A binder for this site on the Sigma D regulator of Gammaproteobacteria faces a chemical problem: the helices present greasy side chains right beside charged ones. Covering hydrocarbon is generally favorable, but taking water away from a carboxylate is costly.

The target sequence: MLDTCTIEERWSGVNDMIERWLEERQKLIVEFCAAGEDHKSAEQLHKRLQNFCQLLVDYVCAGHFEVYYQLLREAEEFKDGSANIAQGLLPELNENTSIAMEFHDQYAETDPSTPLNDLSTKLSKLGETLELRFEIEDRLIDVMHNAHKAVVASEA

The starting nanobody: EVQLVESGGGVVQPGGSLRLSCAASGFTLSKYPMYWYRQAAGIERELIASISLTLSTYYADSVKGRFTISRDNSENTMYLQMNSLRAEDTGLYYCVKVIIDKELGYIYGDVWGQGTLVTVSS

The two are predicted to dock like this:
Amino acid sequence: MLDTCTIEERWSGVNDMIERWLEERQKLIVEFCAAGEDHKSAEQLHKRLQNFCQLLVDYVCAGHFEVYYQLLREAEEFKDGSANIAQGLLPELNENTSIAMEFHDQYAETDPSTPLNDLSTKLSKLGETLELRFEIEDRLIDVMHNAHKAVVASEA
Amino acid sequence: EVQLVESGGGVVQPGGSLRLSCAASGFTLSKYPMYWYRQAAGIERELIASISLTLSTYYADSVKGRFTISRDNSENTMYLQMNSLRAEDTGLYYCVKVIIDKELGYIYGDVWGQGTLVTVSS
């Protein structure tokens, strides 16, 4: 009764979560690029930054509170060491999050009178931070996909 | 002082409905992603629903199609509408606010309410 869900049914739910999360990543990338483009006015630029910062917080929080949590929970069910590998990646993600949240704190609720003198430098740094983050997250997803394939093969 | 107060729990028959409320004080609820967790006896807390700043929603498979998360910014309150309740939905339900601690560099910090008990029994 408690274990009525099959491995396939639980993995289907995890895949759906990852797909929605990666769609948010795509939106984040689009808004990141838009924030770096020329703008006609300070008001337009600040609106872009606010939109970007909303997506940034949403993406980062979804990672920590939805995706990584669920992936670690599923990894412990595999009992194949994948949970240890996944946990080993979390410290890098925490440091990455600190850098991303510094950007958010500086730009999320600014108005047109707020100085943006260092924005180009801060965007460049954030871009490097996000690229590294996506690489780490992709490794985490790969660990889970490989573990799931191994479990399915052993039970077939 | 940041506080979250859950309410609306109770005893209900299978197939029934409940609406949980999470009243927030000390912060503006619409500026943070918000989460509902539940905890059944002897089990770890389970994320069951979330709502983002951009109003995207997430639901655990166990509640998808039956539960709906929403918020009312004018009341600074988040809701969880629970329909078609099952015995497996019995548990203590918590709302959660993320804490972003700039000095510690973490977003793992959170504030939890005391929870509201939902019991589904025939």

Residues are numbered sequentially along each chain, not by an antibody scheme. Initially, the binder's CDR3 loop covers the target's Val60, Cys61, Phe65 and Met101, CDR2 meets its Asp58 and Glu66, and CDR1 reaches its Glu109. All structures and outcomes here are computed, and none has been checked by experiment. Each variant is built on the working design, the best so far, and its replacements are kept only if it improves on that design.

Problem: What does P33K/G105Y do in CDR1 and CDR3?

Solution: Predicted affinity is far lower. The binder's Pro33 originally rests against the target's Val57 and Cys61, while its Gly105 backbone hydrogen-bonds to target Ser98. The variant cannot be placed reliably, so its contacts are unknown. A charge on a nonpolar patch or lost glycine flexibility could be responsible.

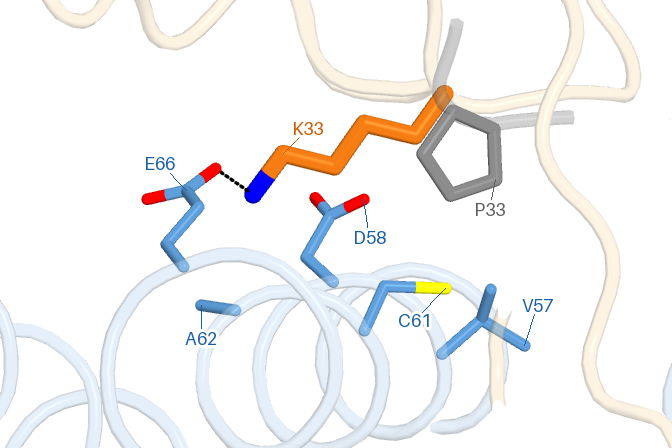
P33K near Val57, Asp58 and Cys61, with the old side chain gray, the new one orange and target residues blue. Throughout, dashed lines are the polar contacts of just the one model drawn; the description keeps to bonds found in a majority of the models.

Problem: How does I107P fare in CDR3?

Solution: It is predicted to be beneficial and gives the new working design. Proline keeps isoleucine's contacts with the target's Cys61, His64 and Phe65 but gives up Val60, Thr97 and Met101. Meanwhile, binder Ile100 gains target Val60 and Cys61. The proline ring may hold the loop in a shape that seats Ile100 better.

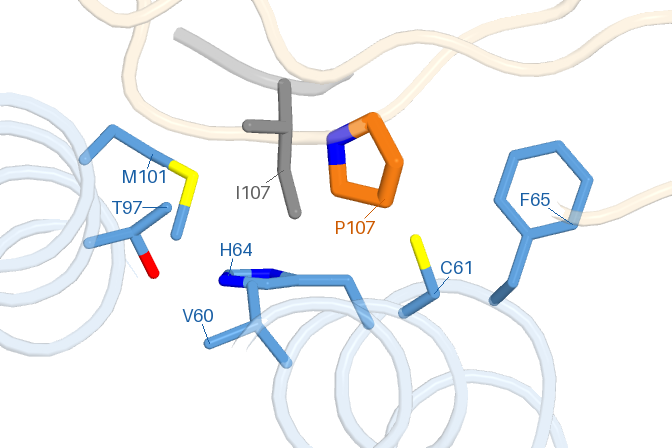
I107P among the target's Val60, Cys61, His64, Phe65, Thr97 and Met101.

Problem: What follows from Y58S in CDR2?

Solution: This variant comes out behind in the prediction. The tyrosine lies against target Glu66, whereas serine only grazes that residue and Arg20. Binder Ile100 also loses target Val60 and Cys61, and a new backbone hydrogen bond from framework Arg45 to target Tyr69 apparently does not compensate.

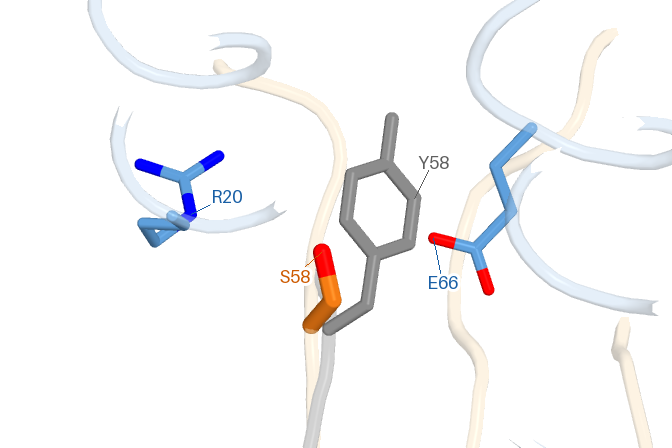
Y58S beside the target's Arg20 and Glu66.

Problem: What is the effect of Y35S/L53V in CDR1 and CDR2?

Solution: The pair is predicted to diminish binding sharply. Serine gives up the tyrosine's contact with target Phe65. Valine retains the target's Gln54 and Asp58 but misses Val57, and binder Ser50 loses its hydrogen bond to target Glu66. Both replacements remove nonpolar surface, so either could contribute.

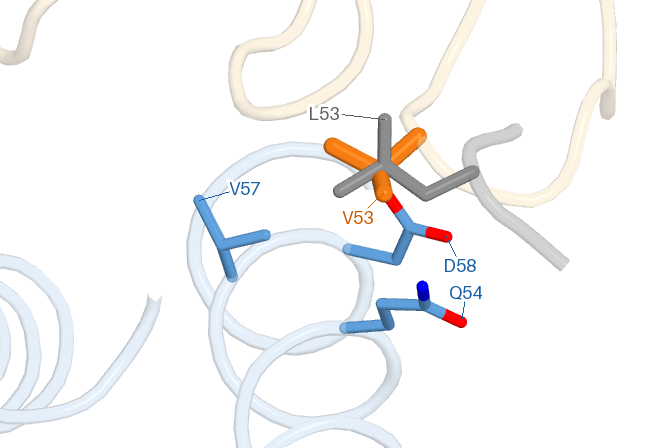
L53V with the target's Gln54, Val57 and Asp58.

Problem: How does S52F/E103D, in CDR2 and CDR3, compare?

Solution: Predicted affinity is lower. Phenylalanine touches the target's Asp58 and Ala62 but cannot reproduce serine's hydrogen bond to Asp58. Shortening binder Glu103 ends a faint contact with target Ser98, and neighboring Lys102 loses its bonds to the target's Ser98 and Asp105. Polar losses in either loop may explain the result.

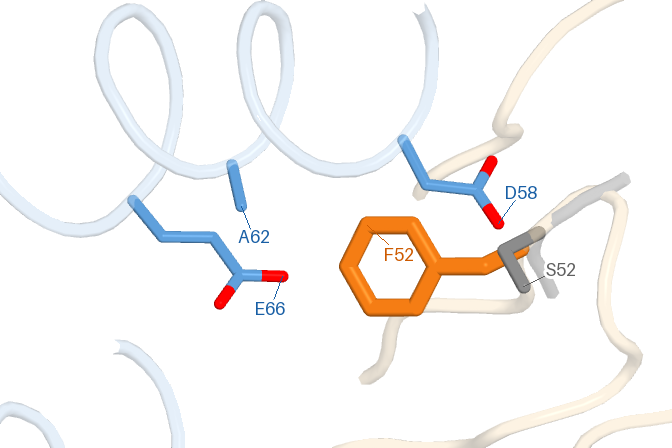
S52F next to the target's Asp58, Ala62 and Glu66.

Problem: What happens with G105L/P107M in CDR3?

Solution: It is predicted to be severely damaging. The binder's backbone at 105 trades hydrogen bonds with the target's His64 and Ser98 for bonding to Asn94. Methionine keeps none of proline's hold on target Cys61, His64 and Phe65. Replacing glycine and proline together probably reshapes the loop.

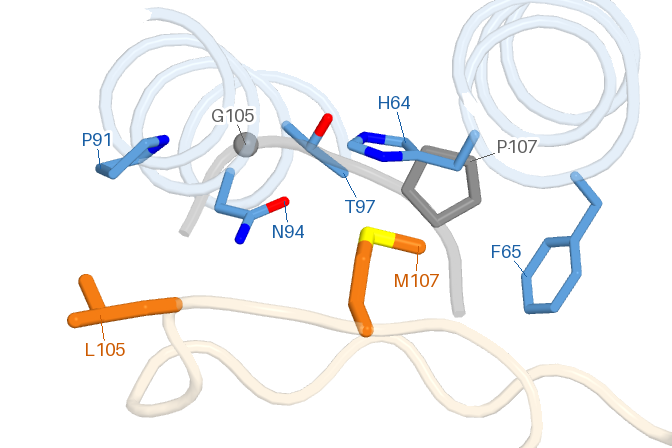
G105L/P107M near the target's His64, Phe65 and Asn94, with the old binder overlaid on the new pose.

Problem: What does S52K/S56V do in CDR2?

Solution: It is predicted to be deleterious. Lysine forms salt bridges with the target's Glu24 and Glu66, but the hydrogen bonds from binder Ser52 to target Asp58 and from binder Ser56 to target Glu24 disappear. Valine finds no lasting partner. The new charge pairs may not repay those losses and the cost of dehydrating lysine.

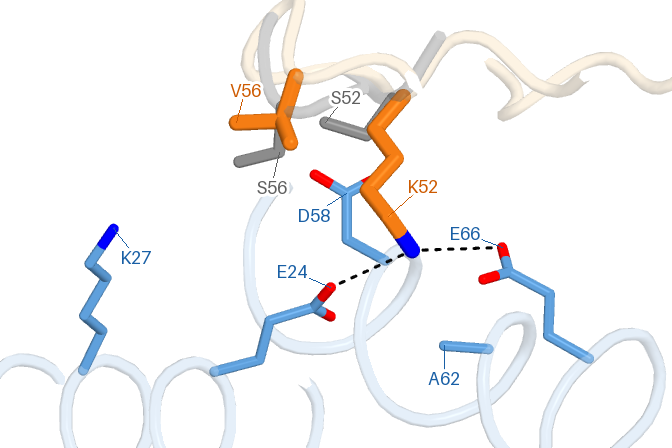
S52K/S56V with the target's Glu24, Asp58 and Glu66.

Problem: Where does L53K/T54F, also in CDR2, land?

Solution: It comes out far behind in the prediction. Lysine loses leucine's packing against the target's Val57 and Asp58. Phenylalanine reaches target Asn51 and Lys27 but lacks the threonine hydroxyl that bonds to Asp58. The binder repositions, and although its backbone bonds to Asp58 survive, they seem insufficient without the original side chains.

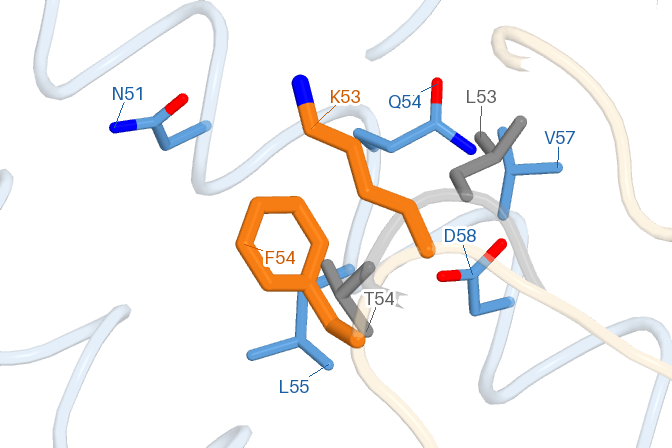
L53K/T54F beside the target's Asn51, Gln54, Leu55, Val57 and Asp58.

Problem: What comes of I100F/L104N in CDR3?

Solution: The pair is predicted to diminish binding. Phenylalanine occupies much the same patch as isoleucine, exchanging target Val57 for Thr97, while asparagine drops leucine's faint contacts. Binder Lys102 loses its bonds to the target's Ser98 and Asp105, and binder Pro107 leaves target Cys61. The larger ring may be displacing its neighbors, though its effect is not isolated.

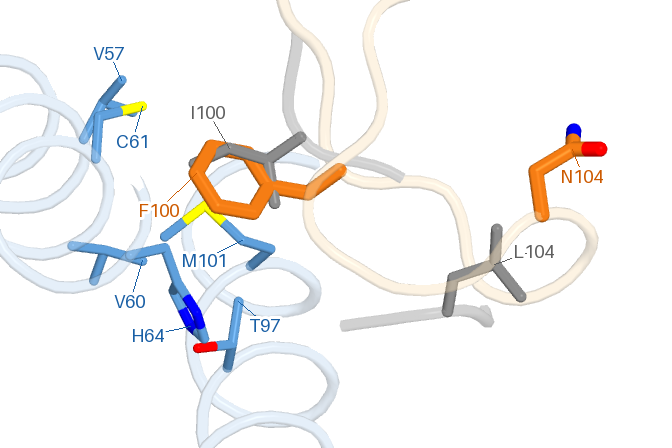
I100F/L104N with the target's Val57, Val60, Cys61, Thr97 and Met101.

Problem: How does S50G/Y106F, in CDR2 and CDR3, perform?

Solution: Predicted affinity is much lower. Glycine removes serine's hydrogen bond to target Glu66, while phenylalanine keeps tyrosine's contact with target His64 and adds Asn94. Bonds to the target's Glu24 and Asp105 also vanish elsewhere. Modest packing gains apparently cannot make up for the lost polar partners.

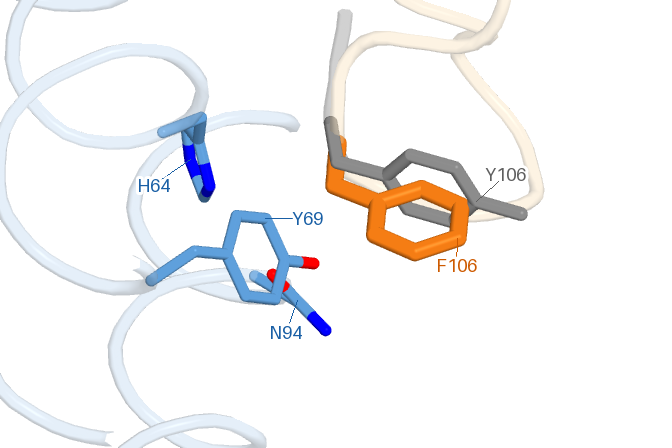
Y106F near the target's His64, Tyr69 and Asn94.

Problem: What is the result of S52Y/Y58S in CDR2?

Solution: It is predicted to boost binding, and both replacements enter the working design. The binder settles into a different position. Its Tyr52 gives up serine's hydrogen bond to target Asp58 but lies against Asp58, Ala62 and Glu66, hydrogen-bonding to the last. Binder Ser58 now bonds to that glutamate too, where tyrosine merely touched it. Since Y58S alone falls behind, the gain seems to depend on Tyr52, perhaps with the smaller serine making room.

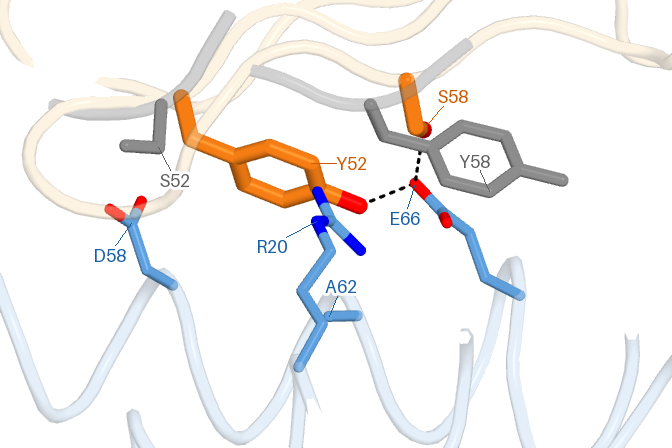
S52Y/Y58S with the target's Arg20, Asp58, Ala62 and Glu66.

Problem: What does K31F/S50T do in CDR1 and CDR2?

Solution: It is predicted to be strongly deleterious. Phenylalanine still touches target Glu109 but cannot form lysine's salt bridge. Threonine, despite its hydroxyl, only brushes target Glu66, possibly because its extra methyl spoils the hydrogen-bond geometry available to serine. Either loss could matter.

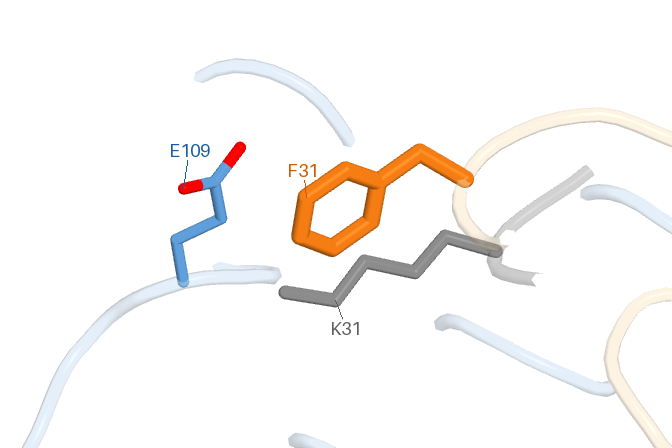
K31F beside the target's Glu109.

Problem: How does L55G/G109L, in CDR2 and CDR3, fare?

Solution: Predicted affinity is higher, making this the working design. Removing binder Leu55 sacrifices contacts with the target's Arg20, Glu24 and Asp58. However, the new Leu109 rests against target Phe65, which glycine hardly reached. Framework Leu47 joins it there, and binder Ile100 gains target Val57. Better burial of Phe65 plausibly outweighs both the losses and the approach of binder Lys64 to the similarly charged target Arg20.

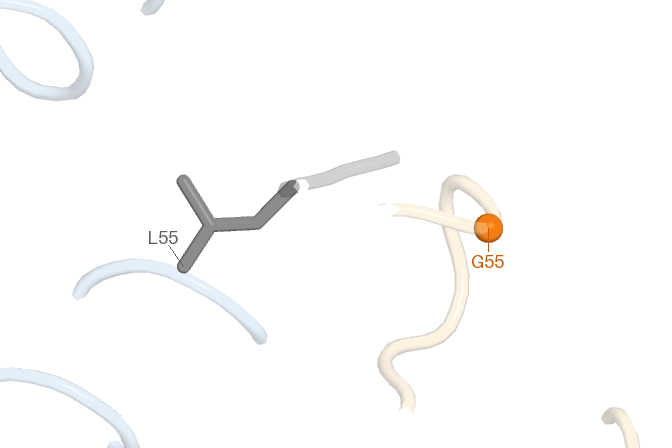
L55G with the old binder overlaid on the new pose and no target residue near enough to draw.

Problem: What happens with S50H/V98A in CDR2 and CDR3?

Solution: The prediction puts this variant far behind. Histidine preserves the hydrogen bond to target Glu66, while alanine keeps target Phe65 but loses Cys61. The binder's Leu47 and Ile100 also slip off target Phe65 and Val57, respectively. Thinner packing, crowding by histidine or both may be at fault.

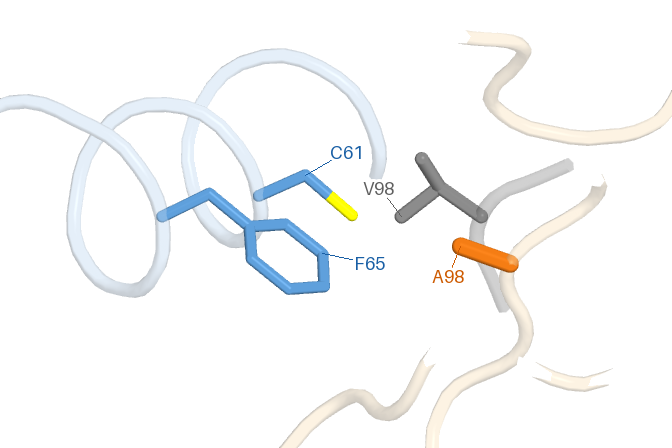
V98A next to the target's Cys61 and Phe65.

Problem: What is the effect of K102R/P107K in CDR3?

Solution: It is predicted to be highly damaging. Arginine keeps the salt bridge to target Asp105 and adds Glu102, though it loses Met101. Lysine at 107 abandons proline's contacts with the target's Val60, Cys61, His64 and Phe65. A charged chain probably suits this largely nonpolar patch poorly.

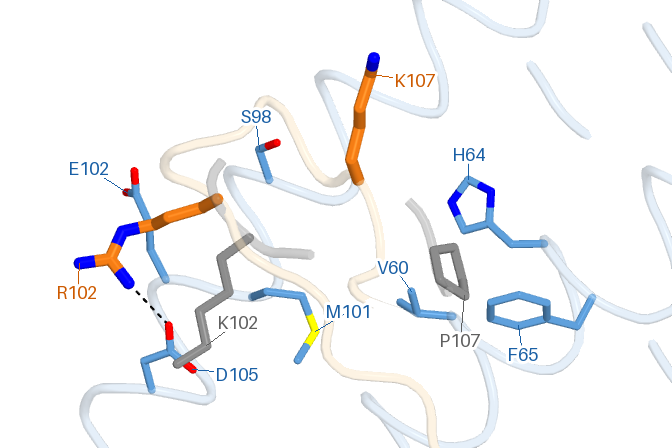
K102R/P107K with the target's His64, Phe65, Met101, Glu102 and Asp105.

Problem: How does Y35S/L109D, in CDR1 and CDR3, compare?

Solution: Predicted affinity is lower. The tyrosine and leucine both lean on target Phe65, whereas serine has no persistent contact and aspartate only skims the ring. Binder Leu47 leaves it too, and binder Ser50 loses its bond to target Glu66. Small polar groups seem to leave Phe65 poorly covered.

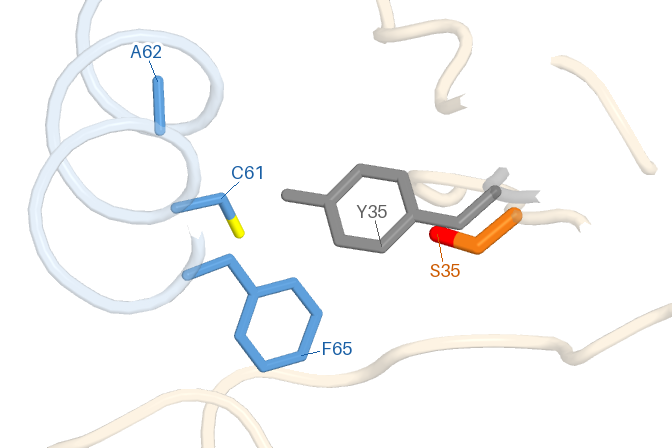
Y35S near the target's Cys61, Ala62 and Phe65.

The best design overall carries S52Y/L55G/Y58S/I107P/G109L. Its predicted affinity is far higher than that of the starting nanobody, and its interface is modelled with confidence.

Its sequence: EVQLVESGGGVVQPGGSLRLSCAASGFTLSKYPMYWYRQAAGIERELIASIYLTGSTSYADSVKGRFTISRDNSENTMYLQMNSLRAEDTGLYYCVKVIIDKELGYPYLDVWGQGTLVTVSS

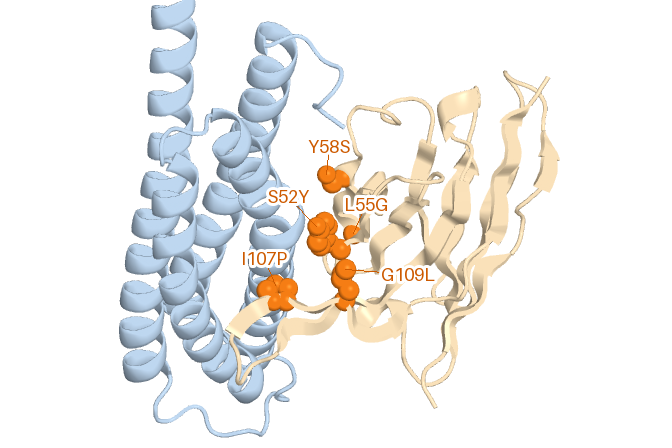
The whole final complex, with the target pale blue, the binder pale orange and side chains that differ from the start as orange spheres.

The predictions favor a binder that covers the target's nonpolar patch, from Val57, Val60 and Cys61 to Phe65 and Met101, with closely fitting hydrophobic side chains. The binder's Tyr35, Leu47, Val98, Pro107 and Leu109 gather around Phe65, while its Pro33, Leu53 and Ile100 cover the adjoining surface. Proline at 107 is the only gain demonstrated by a single replacement, so the other preferences are more tentative.

For the target's Asp58 and Glu66, the predictions favor well-placed hydroxyls: binder Thr54 and the CDR2 backbone for the aspartate, and Ser50 with the Tyr52 and Ser58 pairing for the glutamate. Positive charge fits at the edge, where binder Lys102 meets target Asp105. Binder Lys31 and Gly105 also appear worth keeping. The changes to avoid, according to these models, are placing charges on the nonpolar patch, shrinking the side chains that cover it, and replacing the binder's Ser50 or Thr54.